# Mutating a minibinder against a GNAT-domain protein

Our target was an acetyltransferase (GNAT) domain-containing protein from Alphaproteobacteria.

Target sequence: MDQPNYRIEPQTPPLGDFLRLRKITGLTVYSEEAAQEGLKGTIAAATVYYGEQVVGIGRLVGDGGCVFVICDIAVDPVHQGNGLGKAIMASLMDYVQNNLKSKAYVMIIADLPANKLYEQFGFEATAPDSIGMAYRVP

Starting binder: NDEFDPDDPQDRAFMRVRQRAKENGMTFLELLRKLYDKANAGNPAAAELHSLLFSNTSGVSFDEKEARAQRMFEAFDEVMAQ

Folding the sequences together gives this model.
């Protein structure tokens, strides 16, 4: 009963698991070439294992100094509701809080209602002074 | 994605355990890895804390969430005392 189910590691998700988890969670599926190149830009990551299987991911990307984005938070639907999103976010924010320079700007596009989790780490909507905007290359 | 409710005592306990890990000189990821390794080695407090940090809270009563929160703090203290 009390066997540990989940192991979390700071490593960048493997390419195959990155693509698979985005697909099964309904996120945009990148080409293998784009994903392979994009994963090289990872500043910090959290990868959650259930046995040998990757079941949760999240990443911090950015220029290394000033501007960063938390992205690619995805949890296998079979494992949702078990605190994996909270653990992923907490792990990424420990990296942020321990390693980033003063005034570094960390952004996230929050799918509702996940904004409530992010607020616990100090994220705020930028409204009314500004809004987030996004563009998907065709 | 998991929801977070600031009025849920188990969600608050999750965040407080993270803060307690910092006070003991470790990141939350370091705590989670420590709990995983200790649970696999048969440590019952580590197994309990790991299970509560990764528990499903759907349909769990407020009173049970308060009891779980208290057990999380007790298990944390037991792990740190070893």
């Amino acid at each position: 009963m009390d066997q540990p189910n989940y192991r979390i590691e700071p490593q960048t998700p493997p390419l195959g698991d990155f693509l698979r988890l985005r697909k099964i969670t309904g996120l945009t599926v990148y080409s293998e070439e784009a994903a392979q190149e994009g994963l090289k830009g990872t500043i910090a990551a959290a990868t959650v294992y259930y046995g040998e299987q990757v079941v949760g991911i999240g990443r911090l990307v950015g220029d290394g100094g000033c501007v960063f984005v938390i992205c690619d938070i995805a949890v296998d639907p079979v494992h949702q509701g078990n605190g994996l999103g909270k653990a992923i976010m907490a792990s990424l924010m420990d990296y942020v809080q321990n390693n980033l320079k003063s005034k570094a700007y960390v952004m996230i596009i929050a799918d509702l209602p996940a904004n409530k989790l992010y607020e616990q780490f100090g994220f705020e909507a930028t409204a009314p002074d500004s809004i987030g905007m996004a563009y998907r290359v065709p | 994605n998991d929801e977070f409710d600031p009025d849920d005592p188990q969600d608050r306990a999750f965040m407080r355990v993270r803060q307690r890990a910092k006070e003991n000189g470790m990141t939350f990821l370091e705590l989670l890895r420590k709990l995983y390794d200790k649970a696999n080695a048969g440590n019952p407090a580590a197994a309990e804390l790991h299970s509560l940090l990764f528990s499903n809270t759907s349909g769990v009563s407020f009173d049970e969430k308060e009891a779980r929160a208290q057990r999380m703090f007790e298990a944390f203290d037991e792990v740190m005392a070893q």

Every structure and binding outcome here was predicted by computer rather than measured.

## Arginine 33 to tyrosine

We began on the binder's second helix, where Arg33 formed a salt bridge with the target's Glu9. With tyrosine there, the modelled interface held steady, so arginine stayed. Tyrosine hydrogen-bonded to the same glutamate, perhaps making up for the lost charge pair.

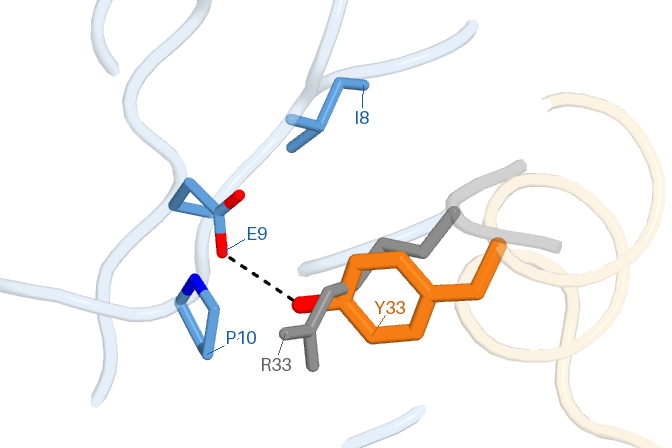
Binder arginine 33 (gray) to tyrosine (orange), with target Ile8, Glu9 and Pro10 in blue. These views use one predicted model apiece and draw its polar contacts as dashes; some don't hold up in repeat predictions, and the text doesn't count them.

## Lysine 22 to asparagine

Lys22, on the binder's first helix, had no lasting contact with the target. Asparagine made no real difference and was dropped. It only grazed the target's Asp94, probably too lightly to matter.

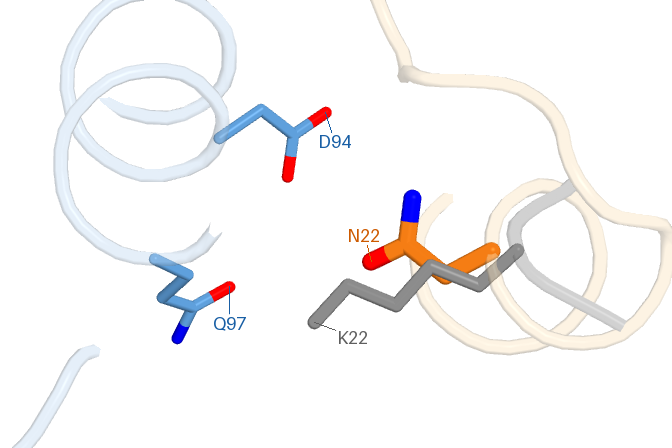
Lysine 22 to asparagine, near target Asp94 and Gln97.

## Threonine 27 to valine

In the loop between those helices, Thr27 rested against the target's Asp94. When it became valine, the modelled interface deteriorated, and threonine stayed. Valine touched the same aspartate, so the contacts left this result unexplained.

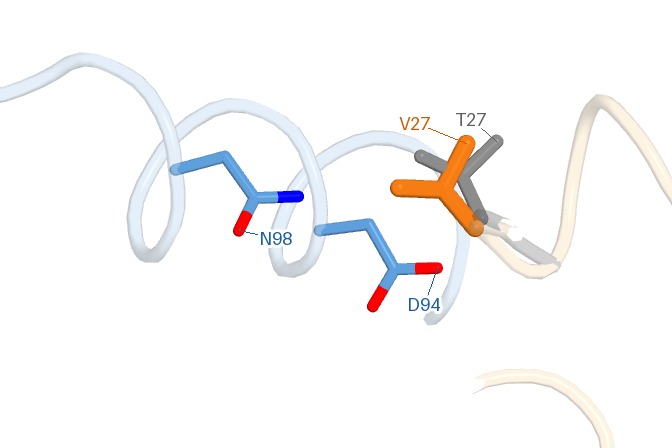
Threonine 27 to valine, with target Asp94 and Asn98.

## Aspartate 11 to asparagine

This candidate neutralized the binder's Asp11, which made a salt bridge from the first helix to the target's Lys86. The modelled interface was comparable, and aspartate remained. Asparagine's hydrogen bonds to target Lys86 and Gln120 plausibly compensated.

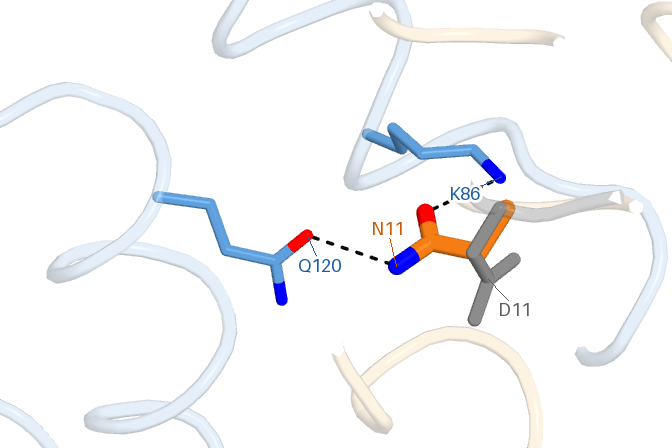
Aspartate 11 to asparagine, with target Lys86 and Gln120.

## Serine 55 to asparagine

The binder's loop residue Ser55 brushed the target's Gly81, Asn82 and Gly83. Asparagine left the modelled interface level and was not kept. It skimmed just the first two, suggesting a peripheral position.

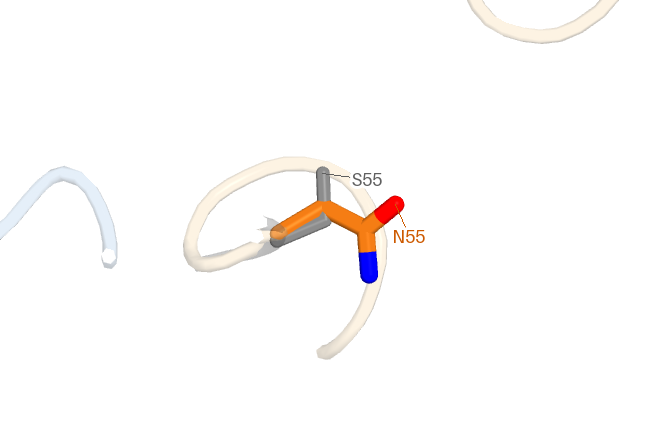
Serine 55 to asparagine, with no target residue near enough to draw.

## Arginine 18 to tyrosine

Now consider the binder's Arg18, on the first helix. It lay against target Ala90 and Phe121, formed a salt bridge with Asp94 and hydrogen-bonded to Gln97. With tyrosine, the modelled interface improved, making this the best design so far.

Tyrosine kept both packing partners and hydrogen-bonded to both polar ones. Nearby, binder Phe4 gained contact with target Lys86 and Lys116, and binder Met15 with target Gln120, though a few contacts elsewhere disappeared. A rigid ring probably suited the nonpolar patch better than a flexible charged chain, while its hydroxyl still reached the polar neighbors.

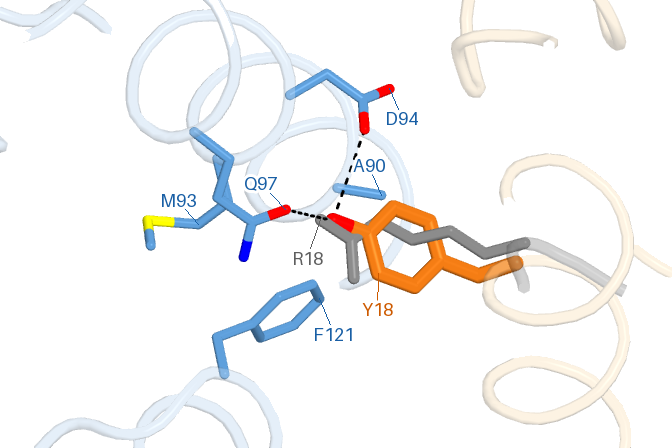
Arginine 18 to tyrosine, among target Ala90, Asp94, Gln97 and Phe121.

## Phenylalanine 54 to leucine

On the binder's third helix, Phe54 nestled against the target's Tyr6, Leu84 and Ala87. The modelled interface deteriorated with leucine, so phenylalanine stayed. Of those partners, leucine kept only Tyr6. It was hydrophobic too, but apparently too small to span the patch.

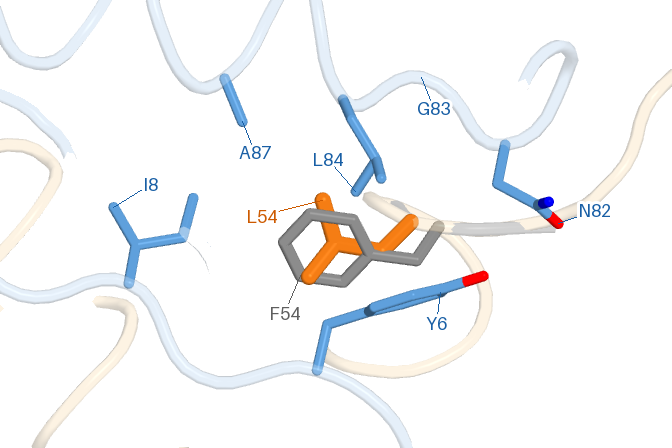
Phenylalanine 54 to leucine, with target Tyr6, Leu84 and Ala87.

## Leucine 32 to glutamate

What about a charge in place of the binder's Leu32, which touched the target's Ile8 from the second helix? The modelled interface improved, and glutamate joined Tyr18 in the best design so far.

Glutamate still leaned on that isoleucine and added a salt bridge to target Arg7. Binder Arg33 also settled against Arg7, so the acid may have helped both by pairing directly and by easing repulsion between the arginines.

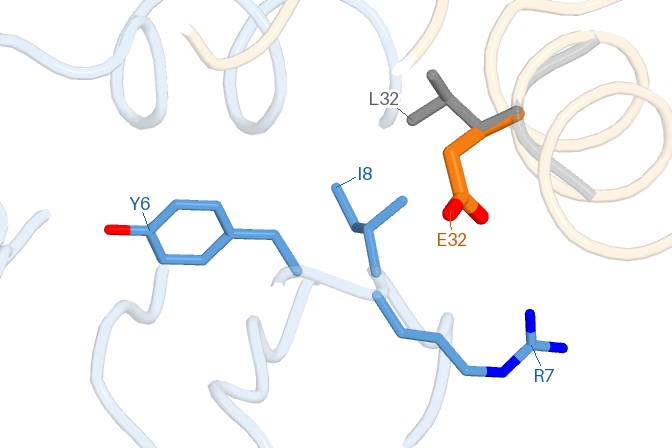
Leucine 32 to glutamate, beside target Tyr6, Arg7 and Ile8.

## Tyrosine 36 to tryptophan

One helical turn along, the binder's Tyr36 lay against target Pro4 and Arg7. Tryptophan left the modelled interface about as good and was set aside. The larger ring kept Arg7 and exchanged Pro4 for the target's Tyr6, seemingly an even trade.

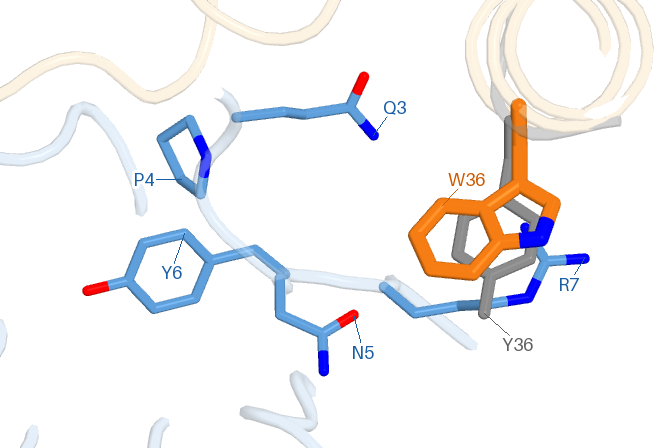
Tyrosine 36 to tryptophan, with target Pro4, Tyr6 and Arg7.

## Histidine 50 to valine

From the binder's third helix, His50 touched target Pro4 and hydrogen-bonded to the backbone of target Tyr6. The valine candidate fared similarly, so histidine remained. Valine merely grazed target Gln3, and binder Glu32 lost its salt bridge. However, binder Tyr36 and Glu32 gained hydrogen bonds to the target's backbone, which may have offset the losses.

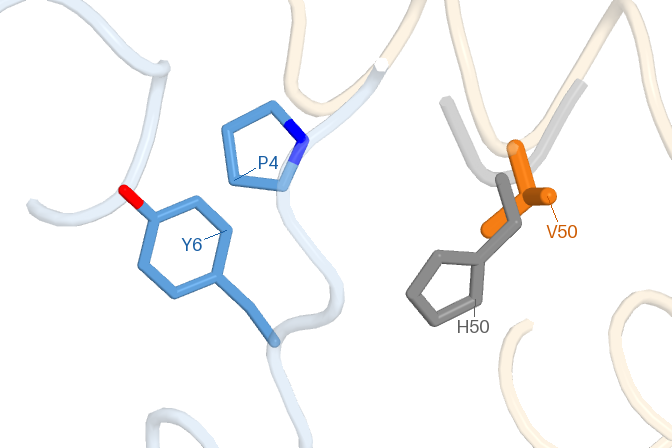
Histidine 50 to valine, with target Pro4 and Tyr6.

## Asparagine 40 to glutamine

Asn40, on the binder's second helix, scarcely reached the target's Gln3 and Pro4. Lengthening it to glutamine had no clear effect, and asparagine stayed. The contacts remained just as faint, which probably explained the tie.

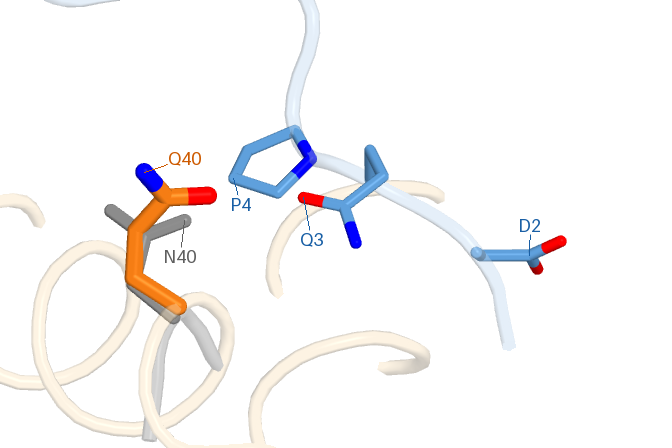
Asparagine 40 to glutamine, near target Asp2, Gln3 and Pro4.

## Leucine 29 to serine

Earlier in that helix, Leu29 sat against the target's Ile8, Pro10 and Ser91. The modelled interface held level with serine, which was not adopted. Serine kept Pro10 and hydrogen-bonded to Ser91, while binder Phe28 picked up target Ile8, perhaps covering for the missing bulk.

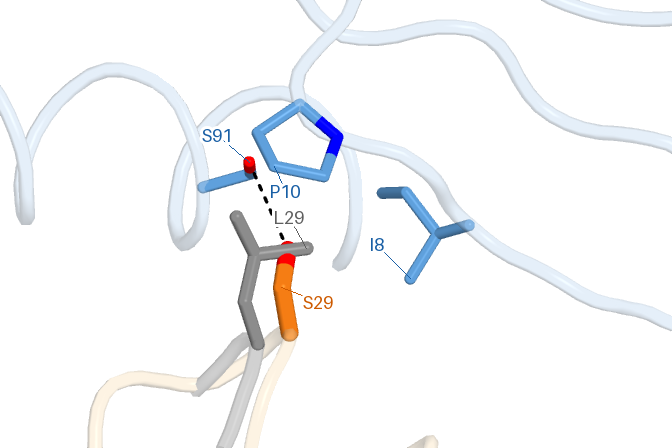
Leucine 29 to serine, with target Ile8, Pro10 and Ser91.

## Asparagine 40 to isoleucine

This mutation put a hydrophobic side chain where binder Asn40 had skimmed target Gln3 and Pro4. The modelled interface neither improved nor deteriorated, so asparagine remained. Isoleucine did settle onto the proline, apparently too small a gain to count.

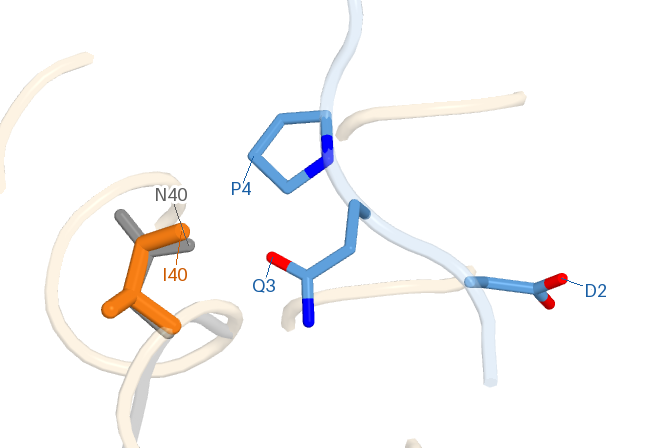
Asparagine 40 to isoleucine, near target Asp2, Gln3 and Pro4.

## Lysine 22 to tyrosine

Back on the first helix, the binder's Lys22 by now hydrogen-bonded to target Gln97. Tyrosine improved the modelled interface and was carried forward with Tyr18 and Glu32.

The new side chain hydrogen-bonded to target Asp94 and Asn98, and the backbone of binder Leu29 also bonded to that aspartate. Binder Tyr18 shifted its hydrogen bond from Asp94 to Gln97, while binder Glu32 lost its salt bridge. Remember that asparagine had only grazed this spot: tyrosine likely had the length and stiffness to hold a polar group within reach.

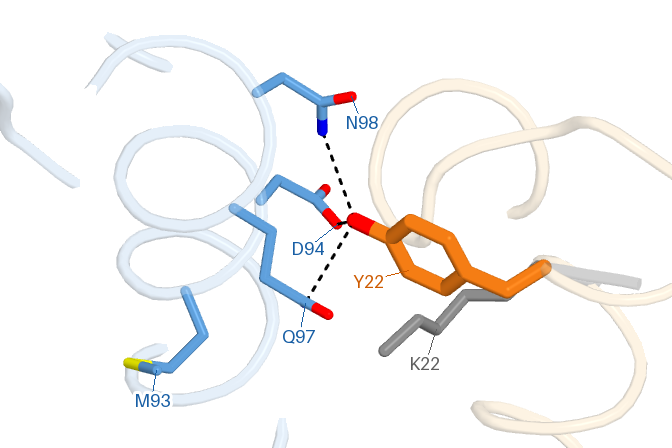
Lysine 22 to tyrosine, with target Asp94, Gln97 and Asn98.

## Glutamate 32 to lysine

This candidate reversed the charge of the binder's Glu32, which still rested on target Ile8. The modelled interface deteriorated sharply, and glutamate stayed.

Lysine gave up that packing for a hydrogen bond to the backbone of target Tyr6, and farther away, binder Tyr22 lost its hydrogen bonds. A positive charge near target Arg7 and binder Arg33 may have unsettled the fit. That reading also agreed with glutamate outperforming neutral leucine.

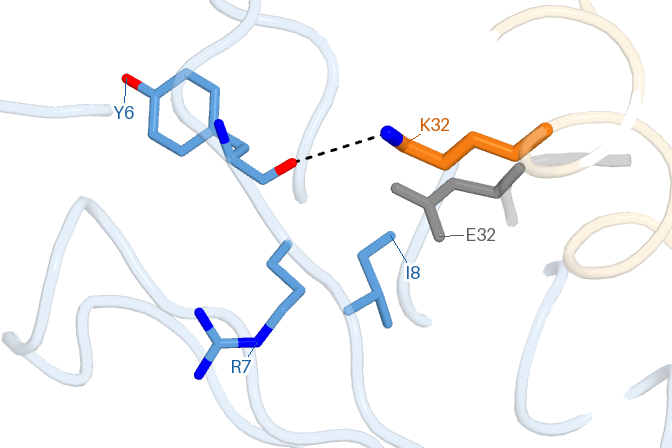
Glutamate 32 to lysine, beside target Tyr6, Arg7 and Ile8.

## Tyrosine 18 to alanine

The binder's Tyr18 covered target Ala90 and Phe121 and hydrogen-bonded to Gln97. Trimming it to alanine caused a large deterioration in the modelled interface, so tyrosine was retained. Alanine made no consistent contact, binder Tyr22 lost its bond to target Asp94, and binder Leu29 left target Ser91. The ring seemed to support its neighbors as well.

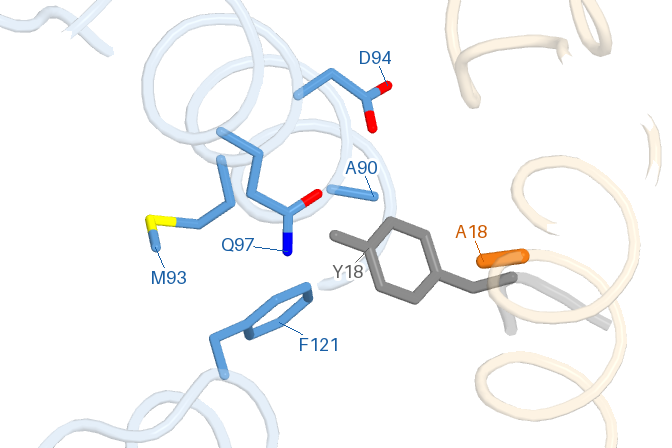
Tyrosine 18 to alanine, among target Ala90, Gln97 and Phe121.

## Serine 55 to alanine

Here the binder's Ser55, still loosely beside target Gly81, Asn82 and Gly83, lost its hydroxyl. The modelled interface was essentially unaffected, and serine stayed. Alanine brushed the same residues as asparagine had, again suggesting that this side chain contributed little.

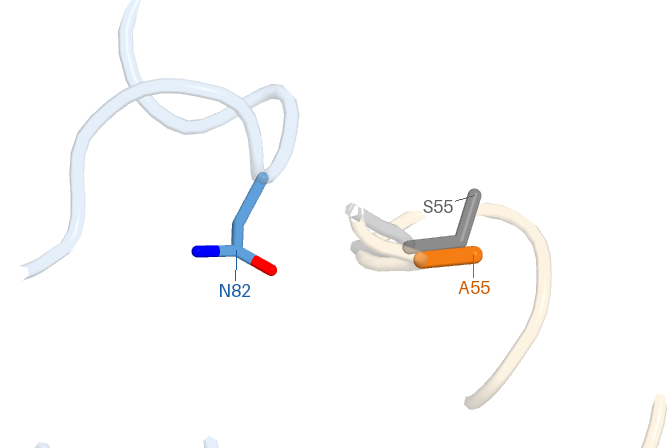
Serine 55 to alanine, near target Asn82.

## Tyrosine 36 to phenylalanine

This mutation removed the hydroxyl from binder Tyr36, which lay against target Pro4 and Arg7. The modelled interface held its ground, and tyrosine was kept. Phenylalanine preserved both contacts, so the ring presumably did the work.

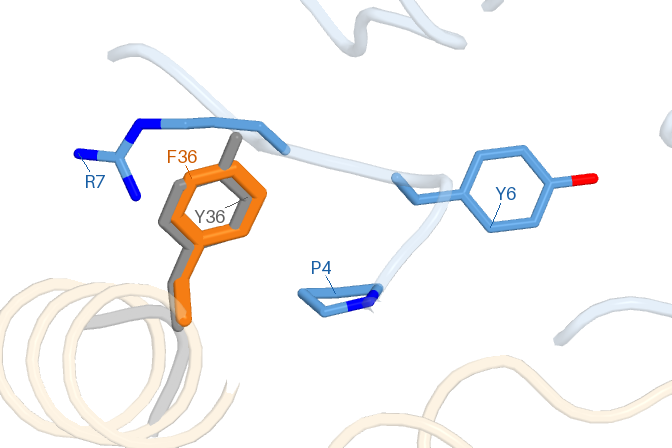
Tyrosine 36 to phenylalanine, with target Pro4, Tyr6 and Arg7.

## What the predictions favored

The best design overall combined arginine 18 to tyrosine, lysine 22 to tyrosine and leucine 32 to glutamate. Its modelled interface had improved greatly over the start and was predicted with confidence.

Final binder: NDEFDPDDPQDRAFMRVYQRAYENGMTFLELERKLYDKANAGNPAAAELHSLLFSNTSGVSFDEKEARAQRMFEAFDEVMAQ

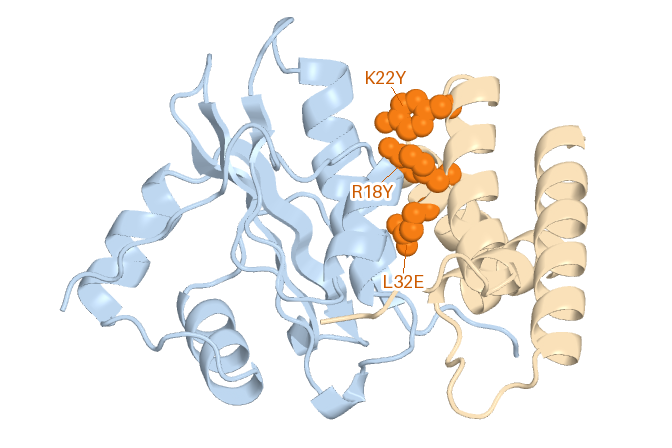
The final complex, with the target pale blue, the binder pale orange and the mutated side chains as orange spheres.

So what did this target want? The predictions favored aromatic side chains against its helices. Binder position 18 did best with tyrosine, covering target Ala90 and Phe121 while offering a hydrogen bond. Position 22 benefited from another tyrosine reaching target Asp94 and Asn98, and position 54 from phenylalanine spanning target Tyr6, Leu84 and Ala87. Beside the target's Arg7 and Ile8, they favored glutamate at binder position 32, although its salt bridge did not persist.

Binder positions 11, 29, 33, 40, 50 and 55 tolerated the replacements tried without benefiting, and position 36 accepted other aromatic rings. The changes to avoid, by these predictions, were smaller side chains at 18 or 54, a positive charge at 32, and valine in place of Thr27.